Interviewer: A tryptophan on a helix, with acidic and basic residues nearby, marks this site on Mini-ribonuclease 3 from Tissierellia bacterium. The binder is a nanobody, numbered sequentially rather than by an antibody scheme.

The target is: METSLIDFGDLNSYSPLQLAYLGDAYYELLVRSVLLSRTRASMDELNRLAVRSVRASTQAAAVLYLKEQLSEEEWDYVRWGRNAKSKSSARHTSLRDYRYATGFECLVGALYVLGRTERAKEIVRKVFDYLEEKHGE

The starting nanobody is: QVQLVESGGGLVQPGGSLRLSCAASGSGLRIRAMGWYRQAPGEQRESVASMRSDGTANYADSVKGRFTISRDNAKNTVALQMNSLKPEDTAVYYCHAQVFESDTFTQYWGQGTQVTVSS

This is the structural model for those sequences.
Amino acid sequence: METSLIDFGDLNSYSPLQLAYLGDAYYELLVRSVLLSRTRASMDELNRLAVRSVRASTQAAAVLYLKEQLSEEEWDYVRWGRNAKSKSSARHTSLRDYRYATGFECLVGALYVLGRTERAKEIVRKVFDYLEEKHGE
Amino acid sequence: QVQLVESGGGLVQPGGSLRLSCAASGSGLRIRAMGWYRQAPGEQRESVASMRSDGTANYADSVKGRFTISRDNAKNTVALQMNSLKPEDTAVYYCHAQVFESDTFTQYWGQGTQVTVSS
Repeated sequence: METSLIDFGDLNSYSPLQLAYLGDAYYELLVRSVLLSRTRASMDELNRLAVRSVRASTQAAAVLYLKEQLSEEEWDYVRWGRNAKSKSSARHTSLRDYRYATGFECLVGALYVLGRTERAKEIVRKVFDYLEEKHGE
Repeated sequence: QVQLVESGGGLVQPGGSLRLSCAASGSGLRIRAMGWYRQAPGEQRESVASMRSDGTANYADSVKGRFTISRDNAKNTVALQMNSLKPEDTAVYYCHAQVFESDTFTQYWGQGTQVTVSS
């Protein structure tokens, strides 16, 4: 009998863009989970809050704000994804924001592959704390 | 440029033990992970054990409880203690290091050492 549906290989067998691919979905799942656990907003409001939290400019600003709270290894994943060769950036997003958002997603994807789910949740919590501070509530 | 120097392979009877060692040499190394892969004839190379710089270890299911990885970050060395060896552990064992350099991860491999478990 197989022991698991999902059996990741070594982290080093994945490209930073593959990790960002996975991190995009995982981060959004965590964002939506936090929103549902904290608010009884309408679906329209939940969708707006989720979009704001996951857009590239938000991810870029958040990861730069959190830099000093990341370990050296975690920042290496951000740099790895940031510097990944990409064909294009979104037209309404600066190249810097796009690159740092990719770096953030690479970090989140790496944490998932490494099984560090509690650390990923902690990082998402820090992002929400940053966003609440930035927006003044 | 990183060089990995391995030692410790050999022939051992079933139930026996071996200890593999590997040292990484080079200047300014930011080694984020070190570990061991193995490859039996006709098989794909597979991960056996790895340890990240924060001490987190991962093992293949087939070796859990029998193999122990250890790492000395200051000396850039990794060792694999292999106990309760079985014939199916027979393979060439490769030291592996993941180094962060020039904003990317580069993988380095040793030349491999033969482990043979046979009576």

Designer: Every structure and outcome we discuss is a prediction from a structural model, plausible but unverified by measurement.

Interviewer: The first trial is R52K. In CDR2, the binder's R52 forms a salt bridge with the target's E73, hydrogen bonds to its Y77 and lies near its like-charged R116. Suppose I say the mutation would impair recognition. True?

Designer: True, predicted recognition is impaired, so the starting design remains the running best. The variant has no reliable pose to inspect. Perhaps lysine's single amine cannot serve both partners as arginine's broad guanidinium group does.

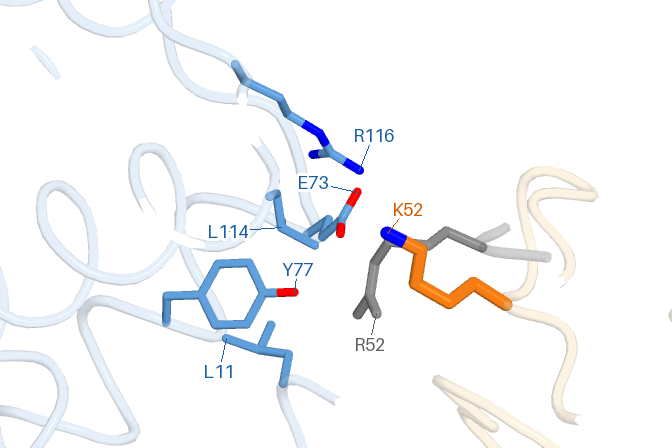
R52K, with the old side chain gray, the new one orange, and target residues L11, E73, Y77, L114 and R116 blue. In every panel, a dashed line is a polar contact in that particular model; some don't hold up in repeat predictions, and the text doesn't count them.

Interviewer: The binder's R32, in CDR1, rests against target E72 and E73 and forms salt bridges with E72 and D76. If we swap in R32L, does the binder hold on any differently?

Designer: Yes, it is predicted to lose hold, and R32 stays. The model cannot place this variant with confidence. Leucine probably suits the acidic patch poorly because it offers the carboxylates no polar partner.

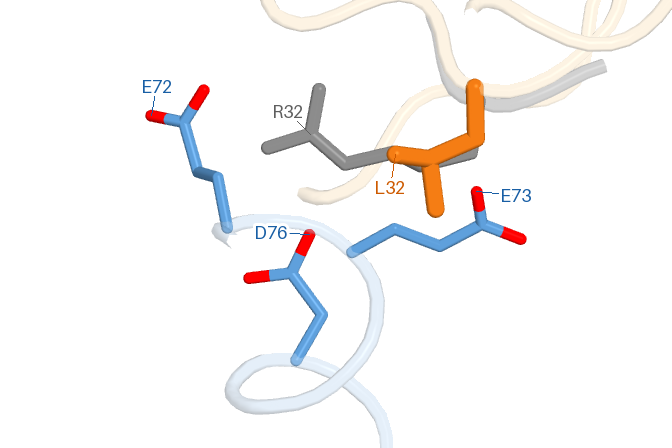
R32L beside target E72, E73 and D76.

Interviewer: In CDR3, the binder's F105 lies against the target's Y77 and that tryptophan, W80. How would you describe the impact of F105L on binding?

Designer: Strongly negative, most likely, so the mutation is dropped. No dependable pose emerges. Leucine is still hydrophobic, but it may lack the flat surface needed against two aromatic rings.

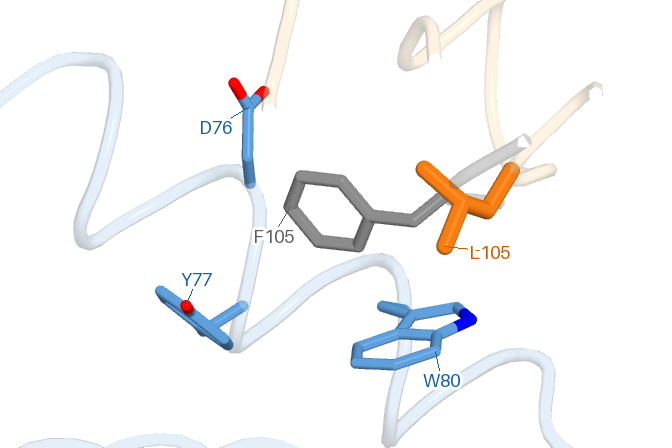
F105L beside target D76, Y77 and W80.

Interviewer: The binder's N58, in CDR2, has no steady contact with the target. Up, down, or flat: binding after N58K?

Designer: Up, by prediction, and N58K joins the running best. The lysine hydrogen bonds to the backbone of target F8, in a loop that asparagine is presumably too short to reach. A close approach of like charges, binder D54 and target E73, also disappears, which may help.

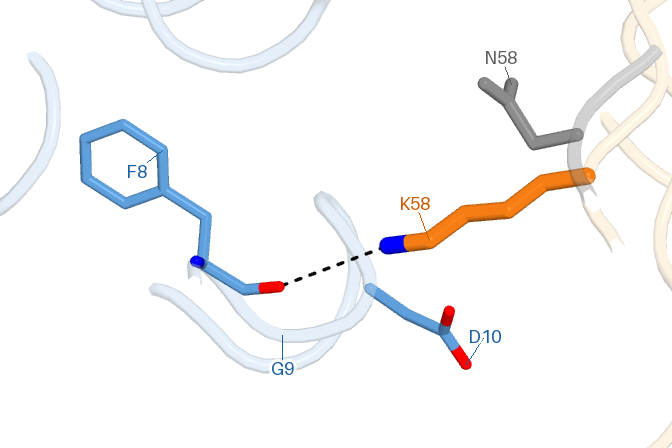
N58K beside target F8, G9 and D10.

Interviewer: Back to the binder's R32, with its salt bridges to target E72 and D76. R32H would impair recognition. True?

Designer: Not true; modelled recognition improves greatly, and R32H is carried forward. Histidine nestles against target E73, D76 and Y77, hydrogen bonding to the latter two. The binder's R30 takes over target E72 through packing, a salt bridge and a backbone hydrogen bond, and no longer sits close to the target's positive R79. Binder Y37 loses its hydrogen bond to target D10. I infer that a compact polar ring fits here while letting R30 settle more favorably.

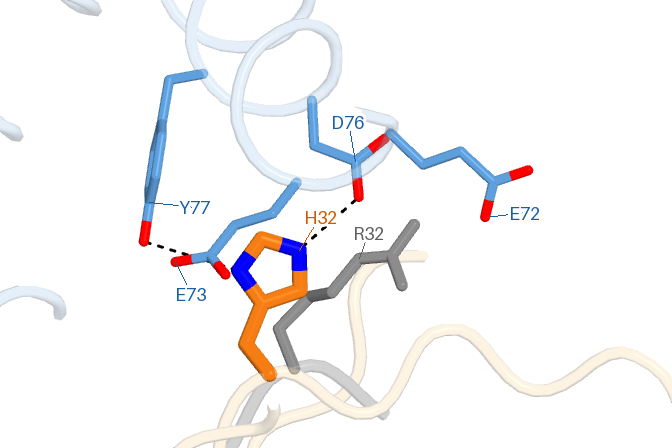
R32H beside target E72, E73, D76 and Y77.

Interviewer: F105D puts an acid where the binder's phenylalanine meets target Y77 and W80. Does that variant hold on any differently?

Designer: Yes, its predicted hold is far weaker, so F105 stays. There is no trustworthy pose, but a short, charged side chain would plausibly give up the aromatic packing and be costly to bury.

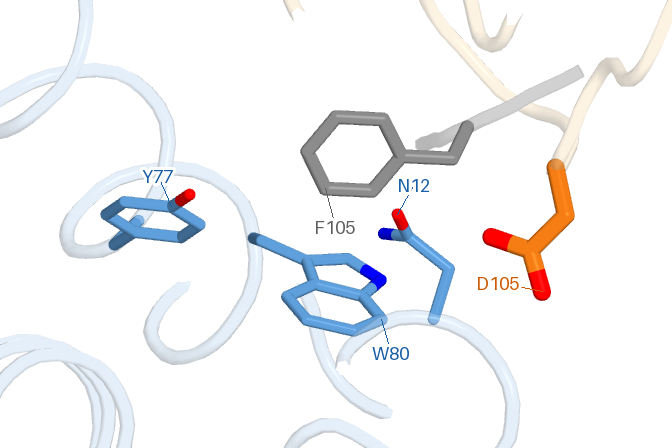
F105D laid onto the earlier design's pose, with target N12, Y77 and W80.

Interviewer: In the running best, T104 of CDR3 only grazes target W80. What impact does T104S have on binding?

Designer: Negligible, most likely, and the running best keeps threonine. Serine grazes W80 too, suggesting that threonine's extra methyl group contributes little.

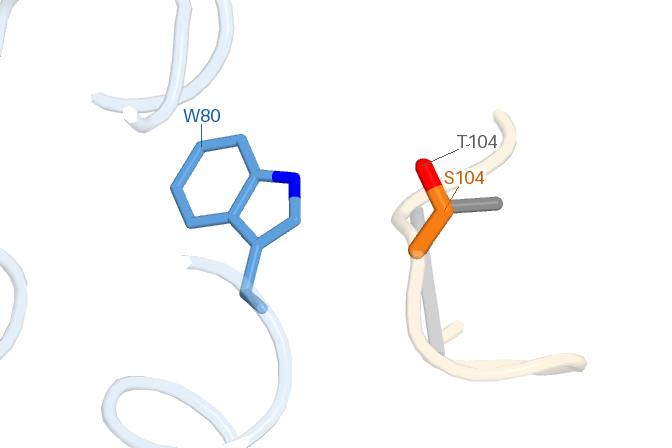
T104S beside target W80.

Interviewer: This trial pairs R30I with K58Y. The binder's R30, in CDR1, forms salt bridges with target E72 and D76 and hydrogen bonds to the E72 backbone, while its K58 now just brushes target F8. Is binding up, down, or flat?

Designer: Far down in the prediction, and neither mutation is kept. The pose is too uncertain to read. Losing the salt bridges could hurt, as could a bulky ring beside the target's loop, but this trial cannot separate the two.

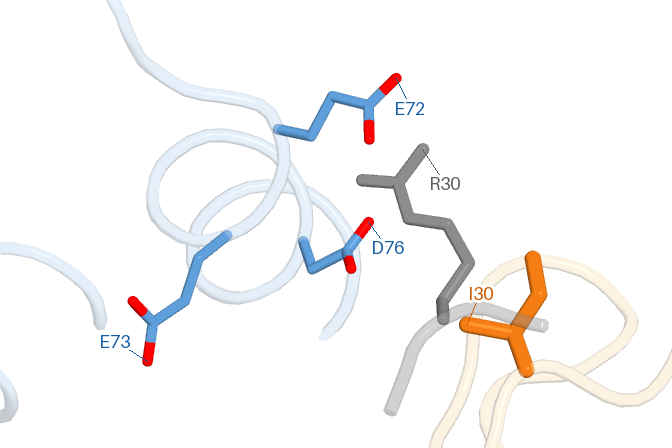
R30I beside target E72, E73 and D76.

Interviewer: The binder's D103, in CDR3, forms salt bridges with target R79 and R82 and hydrogen bonds to N83. Is it true that D103W would impair recognition?

Designer: True, recognition is expected to suffer, so D103 stays. Tryptophan keeps the packing against target R79 and N83 but none of those polar bonds. Elsewhere, binder Y37 regains its hydrogen bond to target D10, and binder Q98 loses one to target N12. Bulk seems a poor substitute for negative charge beside two arginines.

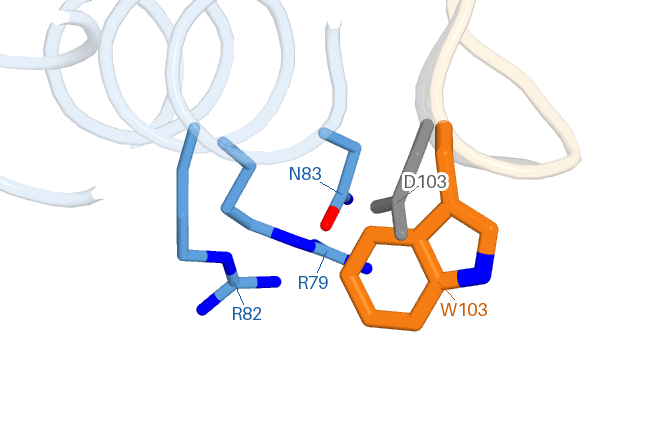
D103W beside target R79, R82 and N83.

Interviewer: The binder's F100, also in CDR3, sits against target D76, R79 and W80. If we swap in F100H, does the hold change?

Designer: Yes, the modelled hold weakens sharply, and F100 is retained. The variant finds no convincing pose. A smaller, more polar ring may cover the tryptophan and the arginine's hydrocarbon stem less well.

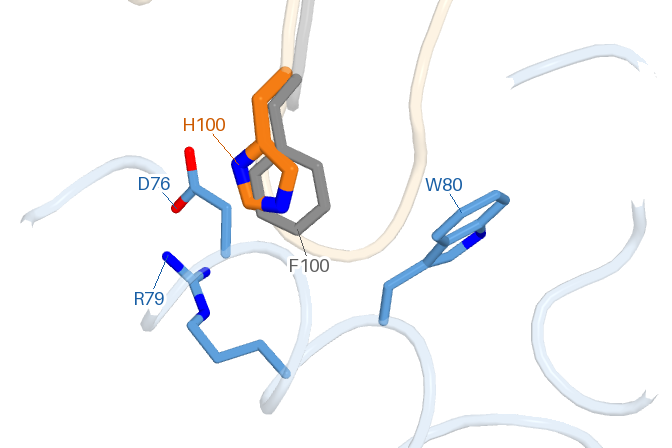
F100H laid onto the earlier design's pose, with target D76, R79 and W80.

Interviewer: R30L, on its own, replaces the binder arginine that pairs with target E72 and D76. How would you describe its impact?

Designer: Very negative, most likely, so R30 stays. Leucine touches target E72 and E73, without the salt bridges or backbone hydrogen bond. Binder H32 also loses its hydrogen bond to target Y77, though binder K58 recovers its bond to the target's F8 backbone. Packing alone apparently cannot replace charge pairing here.

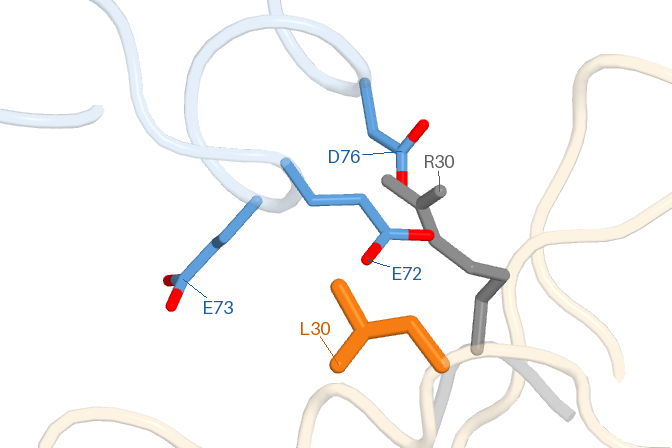
R30L beside target E72, E73 and D76.

Interviewer: F105W enlarges the binder's ring against target Y77 and W80. Binding afterwards: up, down, or flat?

Designer: Down steeply, the model predicts, and the running best is unchanged. Tryptophan keeps both partners and adds target N12, while binder H32 loses its hydrogen bond to target Y77. Those contacts hardly explain so large a drop. Taken with leucine and aspartate, it suggests a space closely matched to phenylalanine.

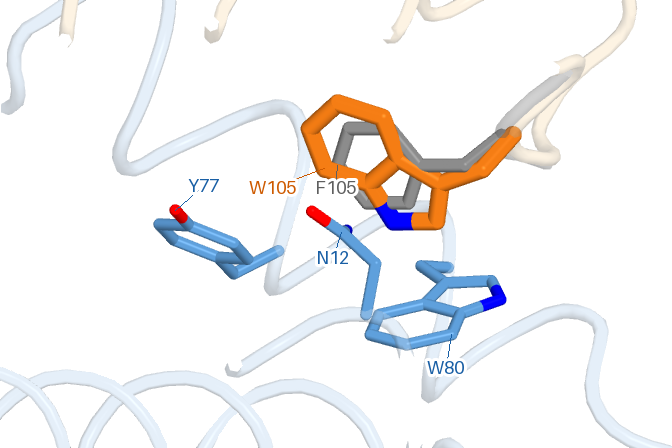
F105W beside target N12, Y77 and W80.

Interviewer: Now S53N comes with Q98F. The binder's S53, in CDR2, hydrogen bonds to target E73, and its Q98, in CDR3, touches and hydrogen bonds to target N12. The pair would impair recognition. True?

Designer: Not true; predicted recognition improves, and both enter the running best. N53 has no steady target contact, while F98 lies against target L11 and N12. Three binder residues gain hydrogen bonds: Y37 to target N12, S50 to target D10, and K58 to the target's F8 backbone. Binder R30 loses its packing against target E72, and binder H32 its hydrogen bond to target Y77. A closer fit around L11 may outweigh those losses, but neither mutation can be credited alone.

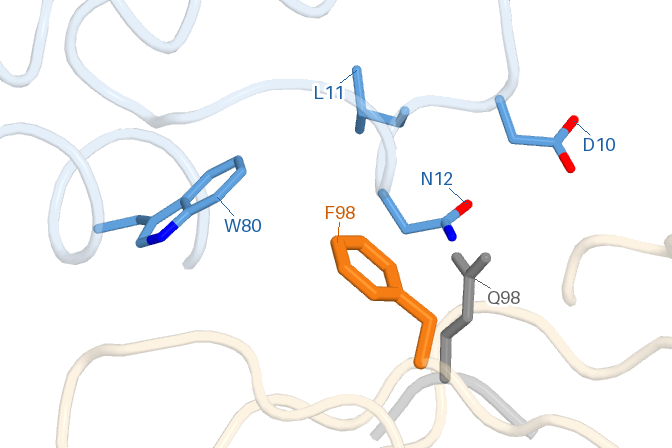
Q98F beside target D10, L11, N12 and W80.

Interviewer: Take T104S with Q107D, both in CDR3. The binder's T104 skims target W80, and its Q107 rests against target N12, hydrogen bonding to both side chain and backbone. Does this variant hold on any differently?

Designer: Not really; the computed hold is about the same, and neither is adopted. Serine still skims W80, and aspartate keeps only a side-chain hydrogen bond to N12. That bond may suffice, though the paired mutations leave this uncertain.

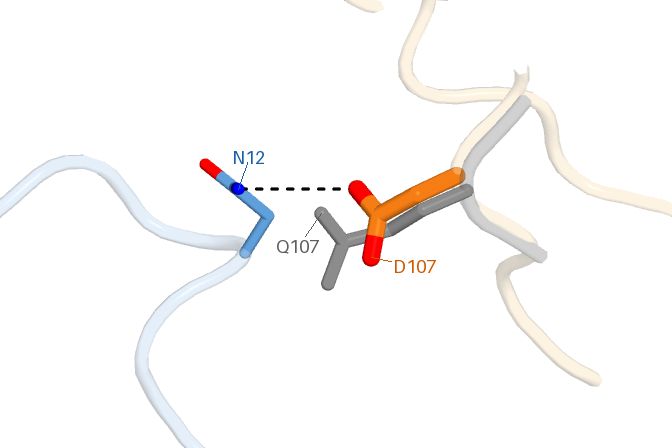
Q107D beside target N12.

Interviewer: And T104S alone in this running best, where the threonine still scarcely reaches target W80? What is the impact?

Designer: Most likely negligible again, so T104 stays. Serine makes the same marginal contact, as one might expect at the edge of an interface.

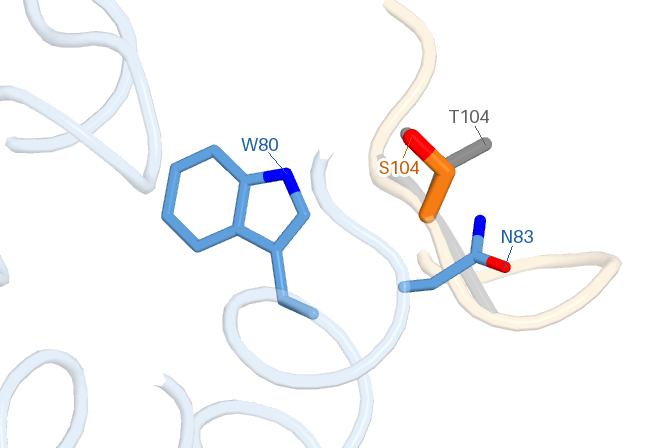
T104S beside target W80 and N83.

Interviewer: Which design comes out best overall?

Designer: The one carrying R32H, S53N, N58K and Q98F. It is predicted to bind far better than the start, with a confidently modelled interface.

Its sequence is: QVQLVESGGGLVQPGGSLRLSCAASGSGLRIHAMGWYRQAPGEQRESVASMRNDGTAKYADSVKGRFTISRDNAKNTVALQMNSLKPEDTAVYYCHAFVFESDTFTQYWGQGTQVTVSS

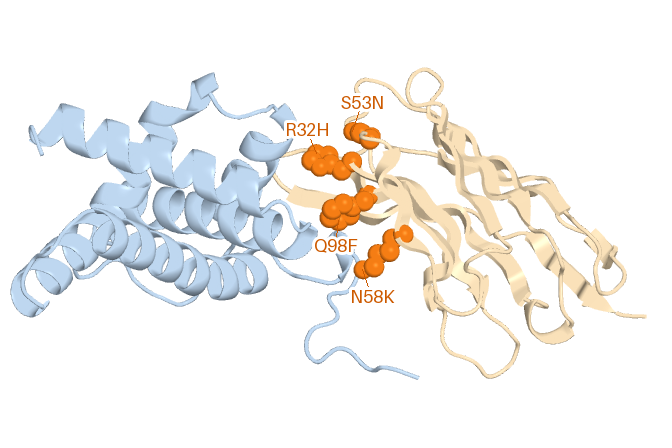
The whole final complex, with the target pale blue, the binder pale orange, and side chains that differ from the start as orange spheres.

Interviewer: So what does this target want from a binder?

Designer: The predictions favor phenylalanines at binder positions 100 and 105, against target W80, with complementary charges around them. Binder R30 and R52 meet the target's acidic E72, E73 and D76, alongside a compact, hydrogen-bonding histidine at binder position 32. Binder D103 answers target R79 and R82.

Along the target's stretch from F8 to N12, they favor a long lysine at binder position 58, and F98 in company with N53. Binder positions 104 and 107 appear to tolerate the polar replacements tried.

They argue against trading the charged or polar side chains at binder positions 30, 32 and 103 for hydrophobic ones, and against assuming that similar residues are interchangeable. Lysine at 52, histidine at 100, and leucine or tryptophan at 105 all weaken predicted binding, as does an acid at 105.